Nanobody variants against a Zixibacteria GxxExxY protein

The nanobody covers a surface of the target, a GxxExxY protein from candidate division Zixibacteria, made of a helix, two loops and an exposed strand, with hydrophobic and charged side chains side by side. All structures and binding changes here are computed predictions, not laboratory measurements.

Target sequence: MTIKELQDQIVEAALEVHKNMGLGFPESAYTQALAYELDLRKIEYERKKNIKLSYKGSVAGEYTLEFVVKNSIIVMLKSGESINDTDESKMRGFLKATKLNLGMIMDFGKEVLEIKNVTR

Starting nanobody: EVQLLESGGGLVQPGGSLRLSCAASGFTLSYYYMSWVRQAPGKGPEWVSGINSGTDKAYYADSVKGRFTISRDNSKNTLYLQMNSLRAEDTAVYYCAKAYFLNNALILAYRGQGTLVTVSS

Here is the predicted structure of the unmutated complex.
């Protein structure tokens, strides 16, 4: 399976969640629904993966990634806060720390599902 | 098989009204958040309106708020868009659609063939 094909599968799962739930829920509800949808589609993922950002051997920060799908794509969810430059910068940092090449930021709290792809 | 069939478009004068229909088959339309999306000639798609599952709460783009009304009829498994006070800028092909924004571009993931609305004097 290519990264593009996996990305498309993740988008389809997210669309199903947004379509079924609609608006007005907290981020944690969309997170649980997405996990369930990925399970139904038999798409492997890791949740709450702890990572450390290093600088010259020192720990510069410690973060928890909500989703790492098939050890290939990092997924970050929001529920109406809009996707901003800070989110994109954080995702680029996560990609660098994990040596992954694609992140997807998803905002479920809008009338139309919003997705931003971030490359390393 | 999921299918969406839009109808009800046509030629109308400014200030006129049209009612668009989207007949759904292969799924129960009322279980889902559903949207109307339009695409004007030479332009990208634009989200117009959506209706929430369960509550039937309706949402509208600012450009159509107060003029358009989204609704559904569960007995006919059909989504509607009542368009009043039509303007030339409403000229577009209208789709009953699943759509999302990818990097600020609206992408139509699934839609019917669309129905053309032309607003012209």
């Amino acid at each position: 399976m290519t990264i593009k094909e996996l990305q498309d599968q993740i988008v389809e799962a997210a669309l199903e969640v947004h379509k079924n739930m609609g608006l007005g829920f907290p981020e944690s509800a969309y997170t649980q629904a997405l996990a369930y949808e990925l399970d139904l589609r038999k798409i492997e993922y890791e949740r709450k993966k702890n990572i450390k950002l290093s600088y010259k051997g020192s720990v510069a920060g410690e973060y928890t990634l909500e989703f790492v799908v098939k050890n290939s794509i990092i997924v970050m969810l929001k529920s109406g806060e809009s996707i901003n430059d800070t989110d994109e910068s954080k995702m680029r940092g996560f990609l660098k720390a994990t040596k992954l090449n694609l992140g997807m930021i998803m905002d479920f709290g809008k009338e139309v599902l919003e997705i931003k792809n971030v490359t390393r | 098989e999921v299918q969406l069939l839009e109808s009800g478009g046509g030629l109308v004068q400014p200030g006129g009204s049209l009612r668009l229909s989207c007949a759904a088959s292969g799924f129960t339309l009322s279980y889902y958040y559903m949207s109307w999306v339009r695409q004007a000639p030479g332009k990208g798609p634009e989200w117009v309106s959506g209706i929430n599952s369960g509550t039937d709460k309706a949402y509208y783009a600012d450009s159509v708020k107060g003029r358009f009304t989204i609704s559904r009829d569960n007995s006919k498994n059909t989504l509607y868009l009542q368009m009043n006070s039509l303007r030339a800028e409403d000229t577009a092909v209208y789709y009953c659609a699943k759509a999302y924004f990818l990097n600020n571009a609206l992408i139509l993931a699934y839609r019917g063939q669309g129905t053309l609305v032309t607003v012209s004097s």

Numbering is sequential along each chain rather than by an antibody scheme. The binder's CDR1 and CDR2 sit near the helix's end, around target Lys19 and Asn20, while CDR3 pairs with the backbone of target Leu113 and Ile115. This design is our first running best.

1. Does the F101I, I107L variant lose affinity for the target? No, predicted affinity rises greatly, and both replacements enter the running best. In CDR3, Ile101 keeps phenylalanine's packing against target Val112 and Glu114 and its backbone hydrogen bonds, while position 107 makes no lasting contact either way. Elsewhere, binder Lys98 gains a hydrogen bond to target His18 and eases away from the like charge of Lys19, though binder Ser53 and Tyr100 give up contacts. The interface may settle differently, but neither replacement can take sole credit.

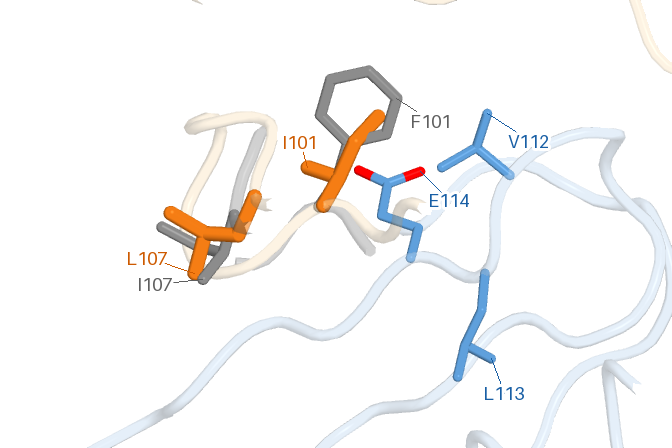
F101I and I107L by target Val112, Leu113 and Glu114, with old side chains gray, new ones orange and target residues blue. Only one of the repeated predictions is pictured each time, with dashes for its possible hydrogen bonds; only those that persist from model to model count as bonds in the text.

2. Is Y32A with Y59L bad news for binding? Yes, predicted binding suffers badly, so the running best stands. Tyr32 in CDR1 rests against target Lys19 and Asn20, whereas alanine reaches only Lys19. Framework Tyr59 touches target Leu23 and Glu111, whereas leucine keeps only Glu111. The smaller side chains probably leave too much surface uncovered.

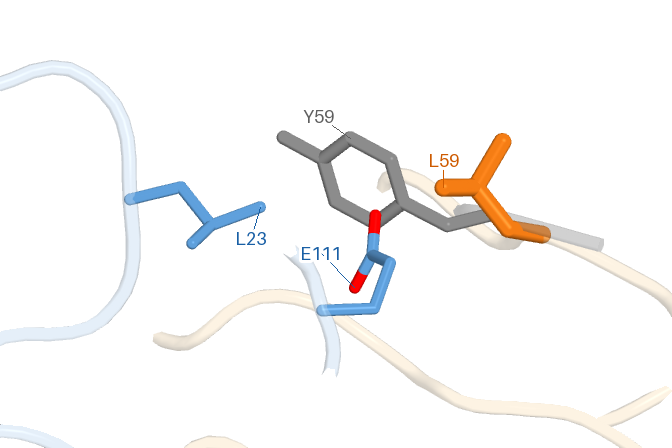
Y59L beside target Leu23 and Glu111.

3. Is N52Q with K98E neutral as far as binding goes? No, it is predicted to be highly beneficial, and both replacements are carried forward. In CDR2, Asn52 hydrogen-bonds to the backbone of target Leu23, and the longer glutamine also reaches that of Met21. In CDR3, Glu98 forms a salt bridge with target Lys19, where previously lysine lay against lysine. Either could explain the gain.

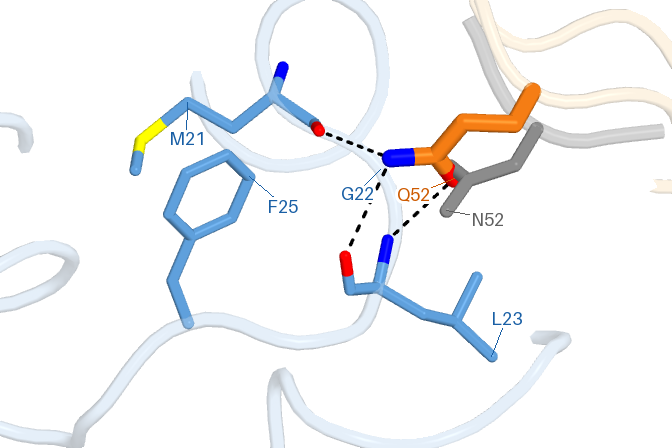
N52Q beside target Met21, Gly22, Leu23 and Phe25.

4. Does the Y32W, Y59R variant lose affinity? Yes, modelled affinity falls sharply, and we keep neither replacement. Binder Arg59 gains a salt bridge with target Glu111 but loses tyrosine's contact with Leu23, and binder Trp32 misses target Asn20. A new charge pair apparently cannot repay the lost packing.

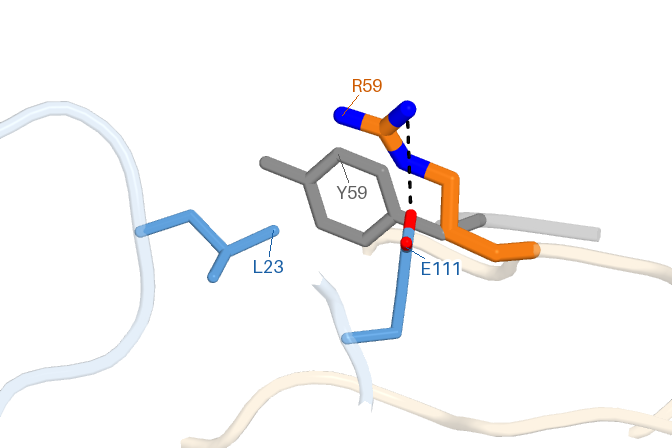
Y59R with target Leu23 and Glu111.

5. Does E98K with Y100R spell trouble for binding? Yes, predicted binding is far weaker, and the pair is dropped. No reliable arrangement of the complex emerges, so we can reason only from the old contacts. Binder Glu98 pairs with target Lys19, and Tyr100 in CDR3 covers target Val11, Leu15 and Leu113. Positive side chains plausibly suit neither a lysine neighbor nor a hydrophobic patch.

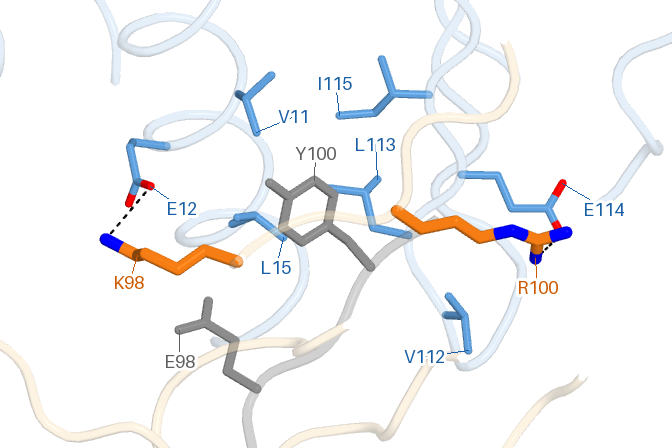
Y100R and E98K near target Val11, Leu15 and Leu113.

6. Is Y32Q with I101W a neutral change? No, it is computed to be very detrimental, and the running best stays. Neither new residue holds a steady contact, so even the backbone bonds from binder position 101 to target Leu113 and Ile115 disappear. Tryptophan may be too bulky to lie along this strand, although the lost CDR1 packing could matter too.

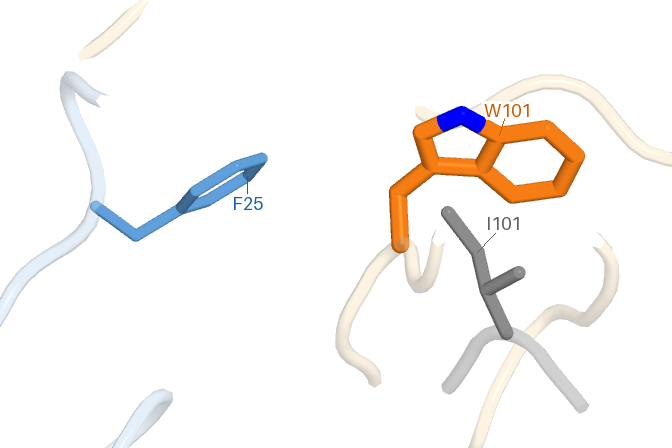
I101W with target Phe25, the old binder laid onto the new pose.

7. Does the Y33V, N104D variant give up affinity? Yes, predicted affinity falls, and the variant is set aside. In CDR1, Val33 retains the packing and backbone bond with target Lys19 but loses tyrosine's reach to His18, Leu23 and Glu111. In CDR3, Asn104 only grazes target Glu114 and Lys116; aspartate forms a salt bridge with the lysine but sits near the glutamate, perhaps cancelling the benefit.

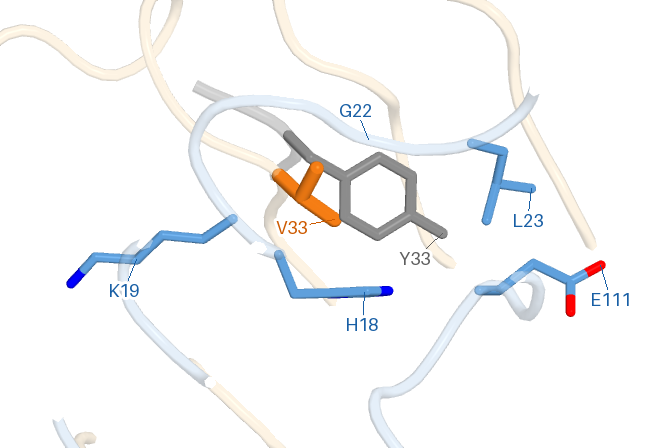
Y33V among target His18, Lys19, Leu23 and Glu111.

8. Is Y100W with N103D bad news? Yes, modelled binding suffers greatly, and neither is kept. The complex cannot be placed with confidence, so the new contacts are unknown. Tryptophan might crowd the hydrophobic patch under binder Tyr100, while aspartate might disturb the hydrogen bonds from CDR3's Asn103 to the backbone of target Ile115 and Asn117.

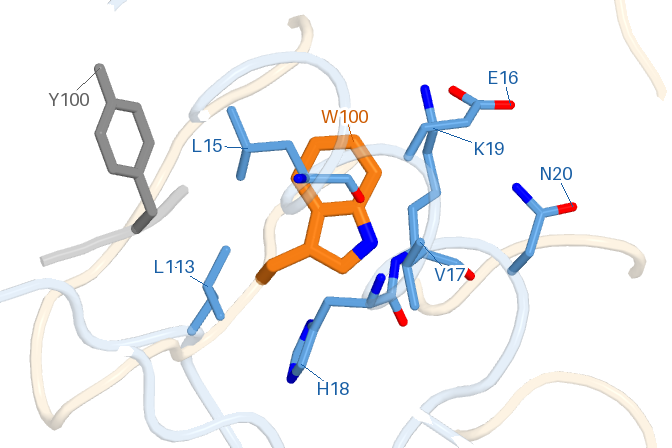
Y100W near target Leu15, His18, Lys19 and Leu113, the variant laid onto the earlier design's pose.

9. Does Y32S with I101N leave binding unchanged? No, predicted binding is far worse, so the running best holds. Binder Ser32 loses target Asn20. Binder Asn101 keeps the backbone pairing and adds a hydrogen bond to target Glu114, but no longer touches Val112. A polar bond may be a poor trade for hydrophobic contact here.

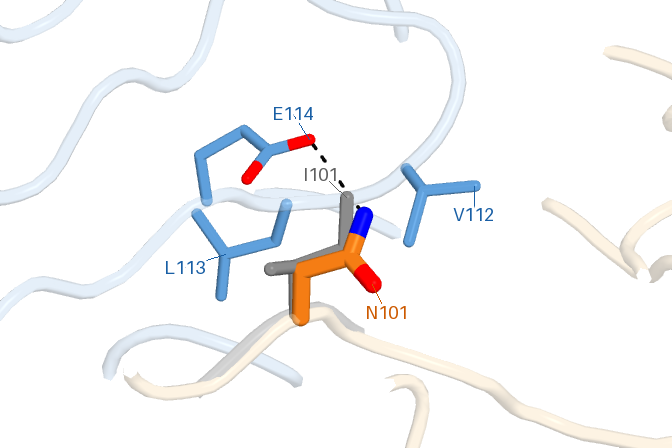
I101N beside target Val112, Leu113 and Glu114.

10. Does the E98Q, A109F variant lose affinity? Yes, the expected loss is large, and both are discarded. Glutamine removes the charge that binder Glu98 offers target Lys19, and phenylalanine adds bulk where CDR3's Ala109 just brushes target Leu15. Either might hurt, but without a trustworthy structure the cause stays open.

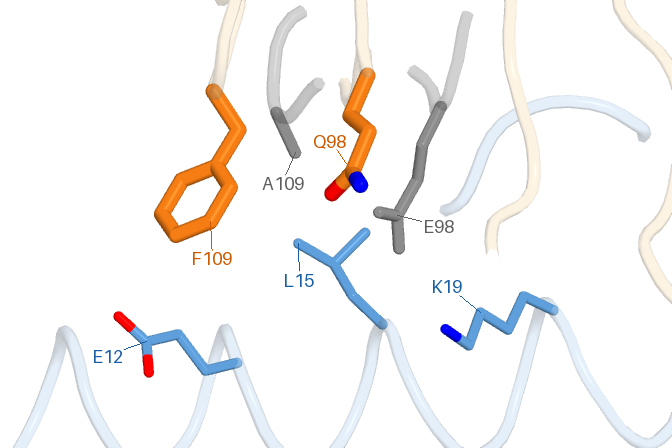
E98Q and A109F near target Glu12, Leu15 and Lys19.

11. Is E98L with L102I bad for binding? Yes, predicted binding drops steeply, and the running best remains. In CDR3, Ile102 touches target Ile115 just as leucine does. Binder Leu98, however, cannot form the salt bridge and scarcely meets target Lys19, which also loses its backbone bond with binder Tyr33. That points toward position 98, without isolating it.

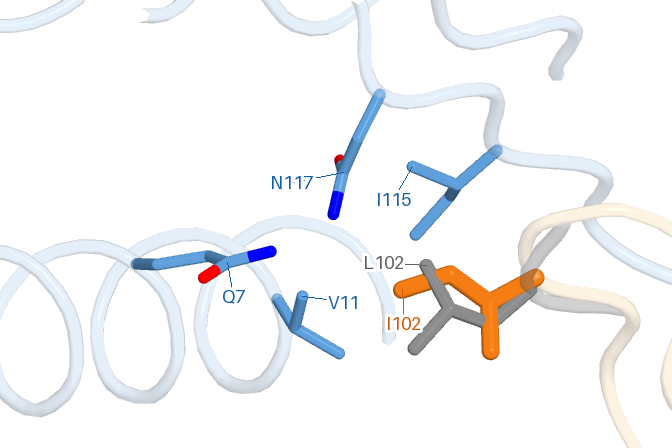
L102I near target Val11, Ile115 and Asn117.

12. Is Y100T with N103S neutral for binding? No, it is predicted to be strongly detrimental and is not retained. Threonine is probably too short to span target Val11, Leu15 and Leu113, and serine may not reach the backbone of target Asn117. The modelled complex is too uncertain to confirm either idea.

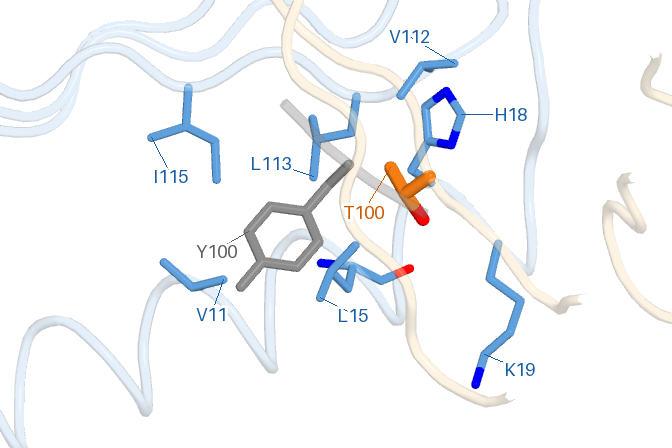
Y100T near target Val11, Leu15 and Leu113, the variant laid onto the earlier design's pose.

13. Does the Y32V, Y33H variant cost affinity? Yes, computed affinity is far lower, so both tyrosines stay. The new CDR1 residues still touch target Lys19, but their contacts with target His18, Asn20, Leu23 and Glu111 are gone. Holding the lysine alone seems insufficient.

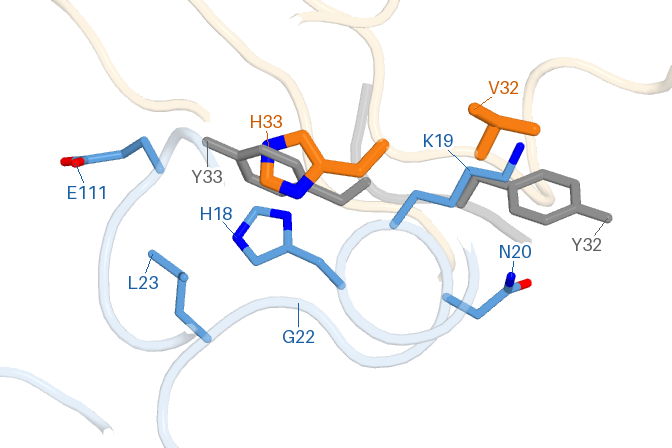
Y33H and Y32V among target His18, Lys19, Asn20, Leu23 and Glu111.

14. Is Y32N with I101V unwelcome news for binding? Yes, predicted binding suffers heavily, and neither is adopted. Binder Asn32 hydrogen-bonds to target Lys19 but lets go of Asn20. Binder Val101, just one carbon smaller than isoleucine, keeps the backbone pairing yet loses target Val112. Again, reduced packing is a plausible cause.

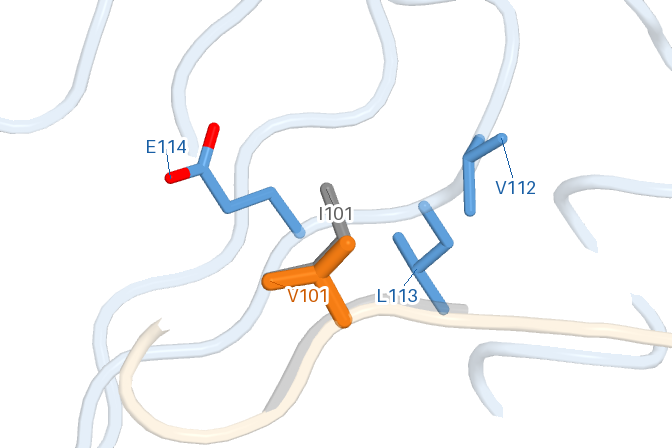
I101V beside target Val112, Leu113 and Glu114.

15. Is Q52F with I101L a neutral change? No, the predicted harm is large, and the running best is unchanged. Binder Phe52 lies against target His18, Gly22 and Leu23, but its ring cannot make glutamine's hydrogen bonds. Binder Leu101 loses target Val112 despite matching isoleucine's size, which suggests that shape matters too.

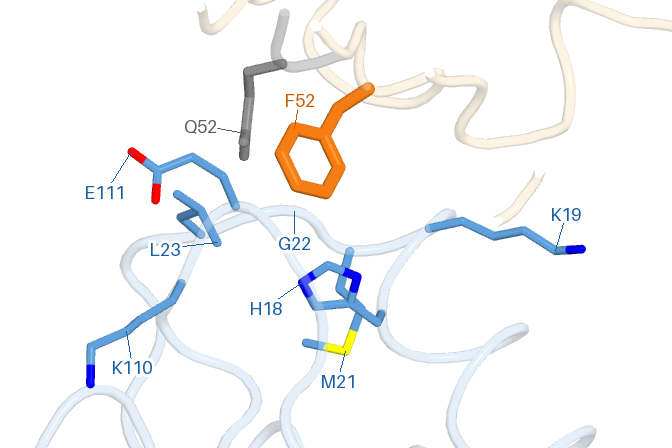
Q52F among target His18, Met21, Gly22 and Leu23.

The overall best design carries F101I, I107L, N52Q and K98E. It is predicted to bind far better than the start, with a confidently modelled interface.

Its sequence: EVQLLESGGGLVQPGGSLRLSCAASGFTLSYYYMSWVRQAPGKGPEWVSGIQSGTDKAYYADSVKGRFTISRDNSKNTLYLQMNSLRAEDTAVYYCAEAYILNNALLLAYRGQGTLVTVSS

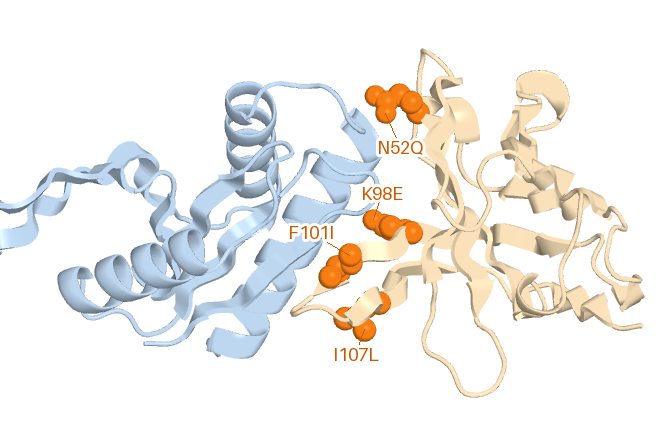
The whole final complex, with the target pale blue, the binder pale orange and side chains that differ from the start as orange spheres.

So what does this target want from a binder? Around the helix's end, the predictions favor an acidic Glu98 facing target Lys19, and Gln52 hydrogen-bonding to the target's loop backbone. They favor tyrosines at binder positions 32, 33 and 59 for broad packing, and at 100 over the hydrophobic patch. Along the strand, they favor backbone pairing through binder Ile101 and Asn103, with Ile101 and framework Trp47 against target Val112, and binder Leu102 against target Ile115.

Because the replacements come in pairs, these individual preferences remain inferences. With that caution, the predictions argue against removing the binder's negative charge at 98, exchanging its interface tyrosines for smaller or larger residues, and sacrificing packing for an extra polar bond.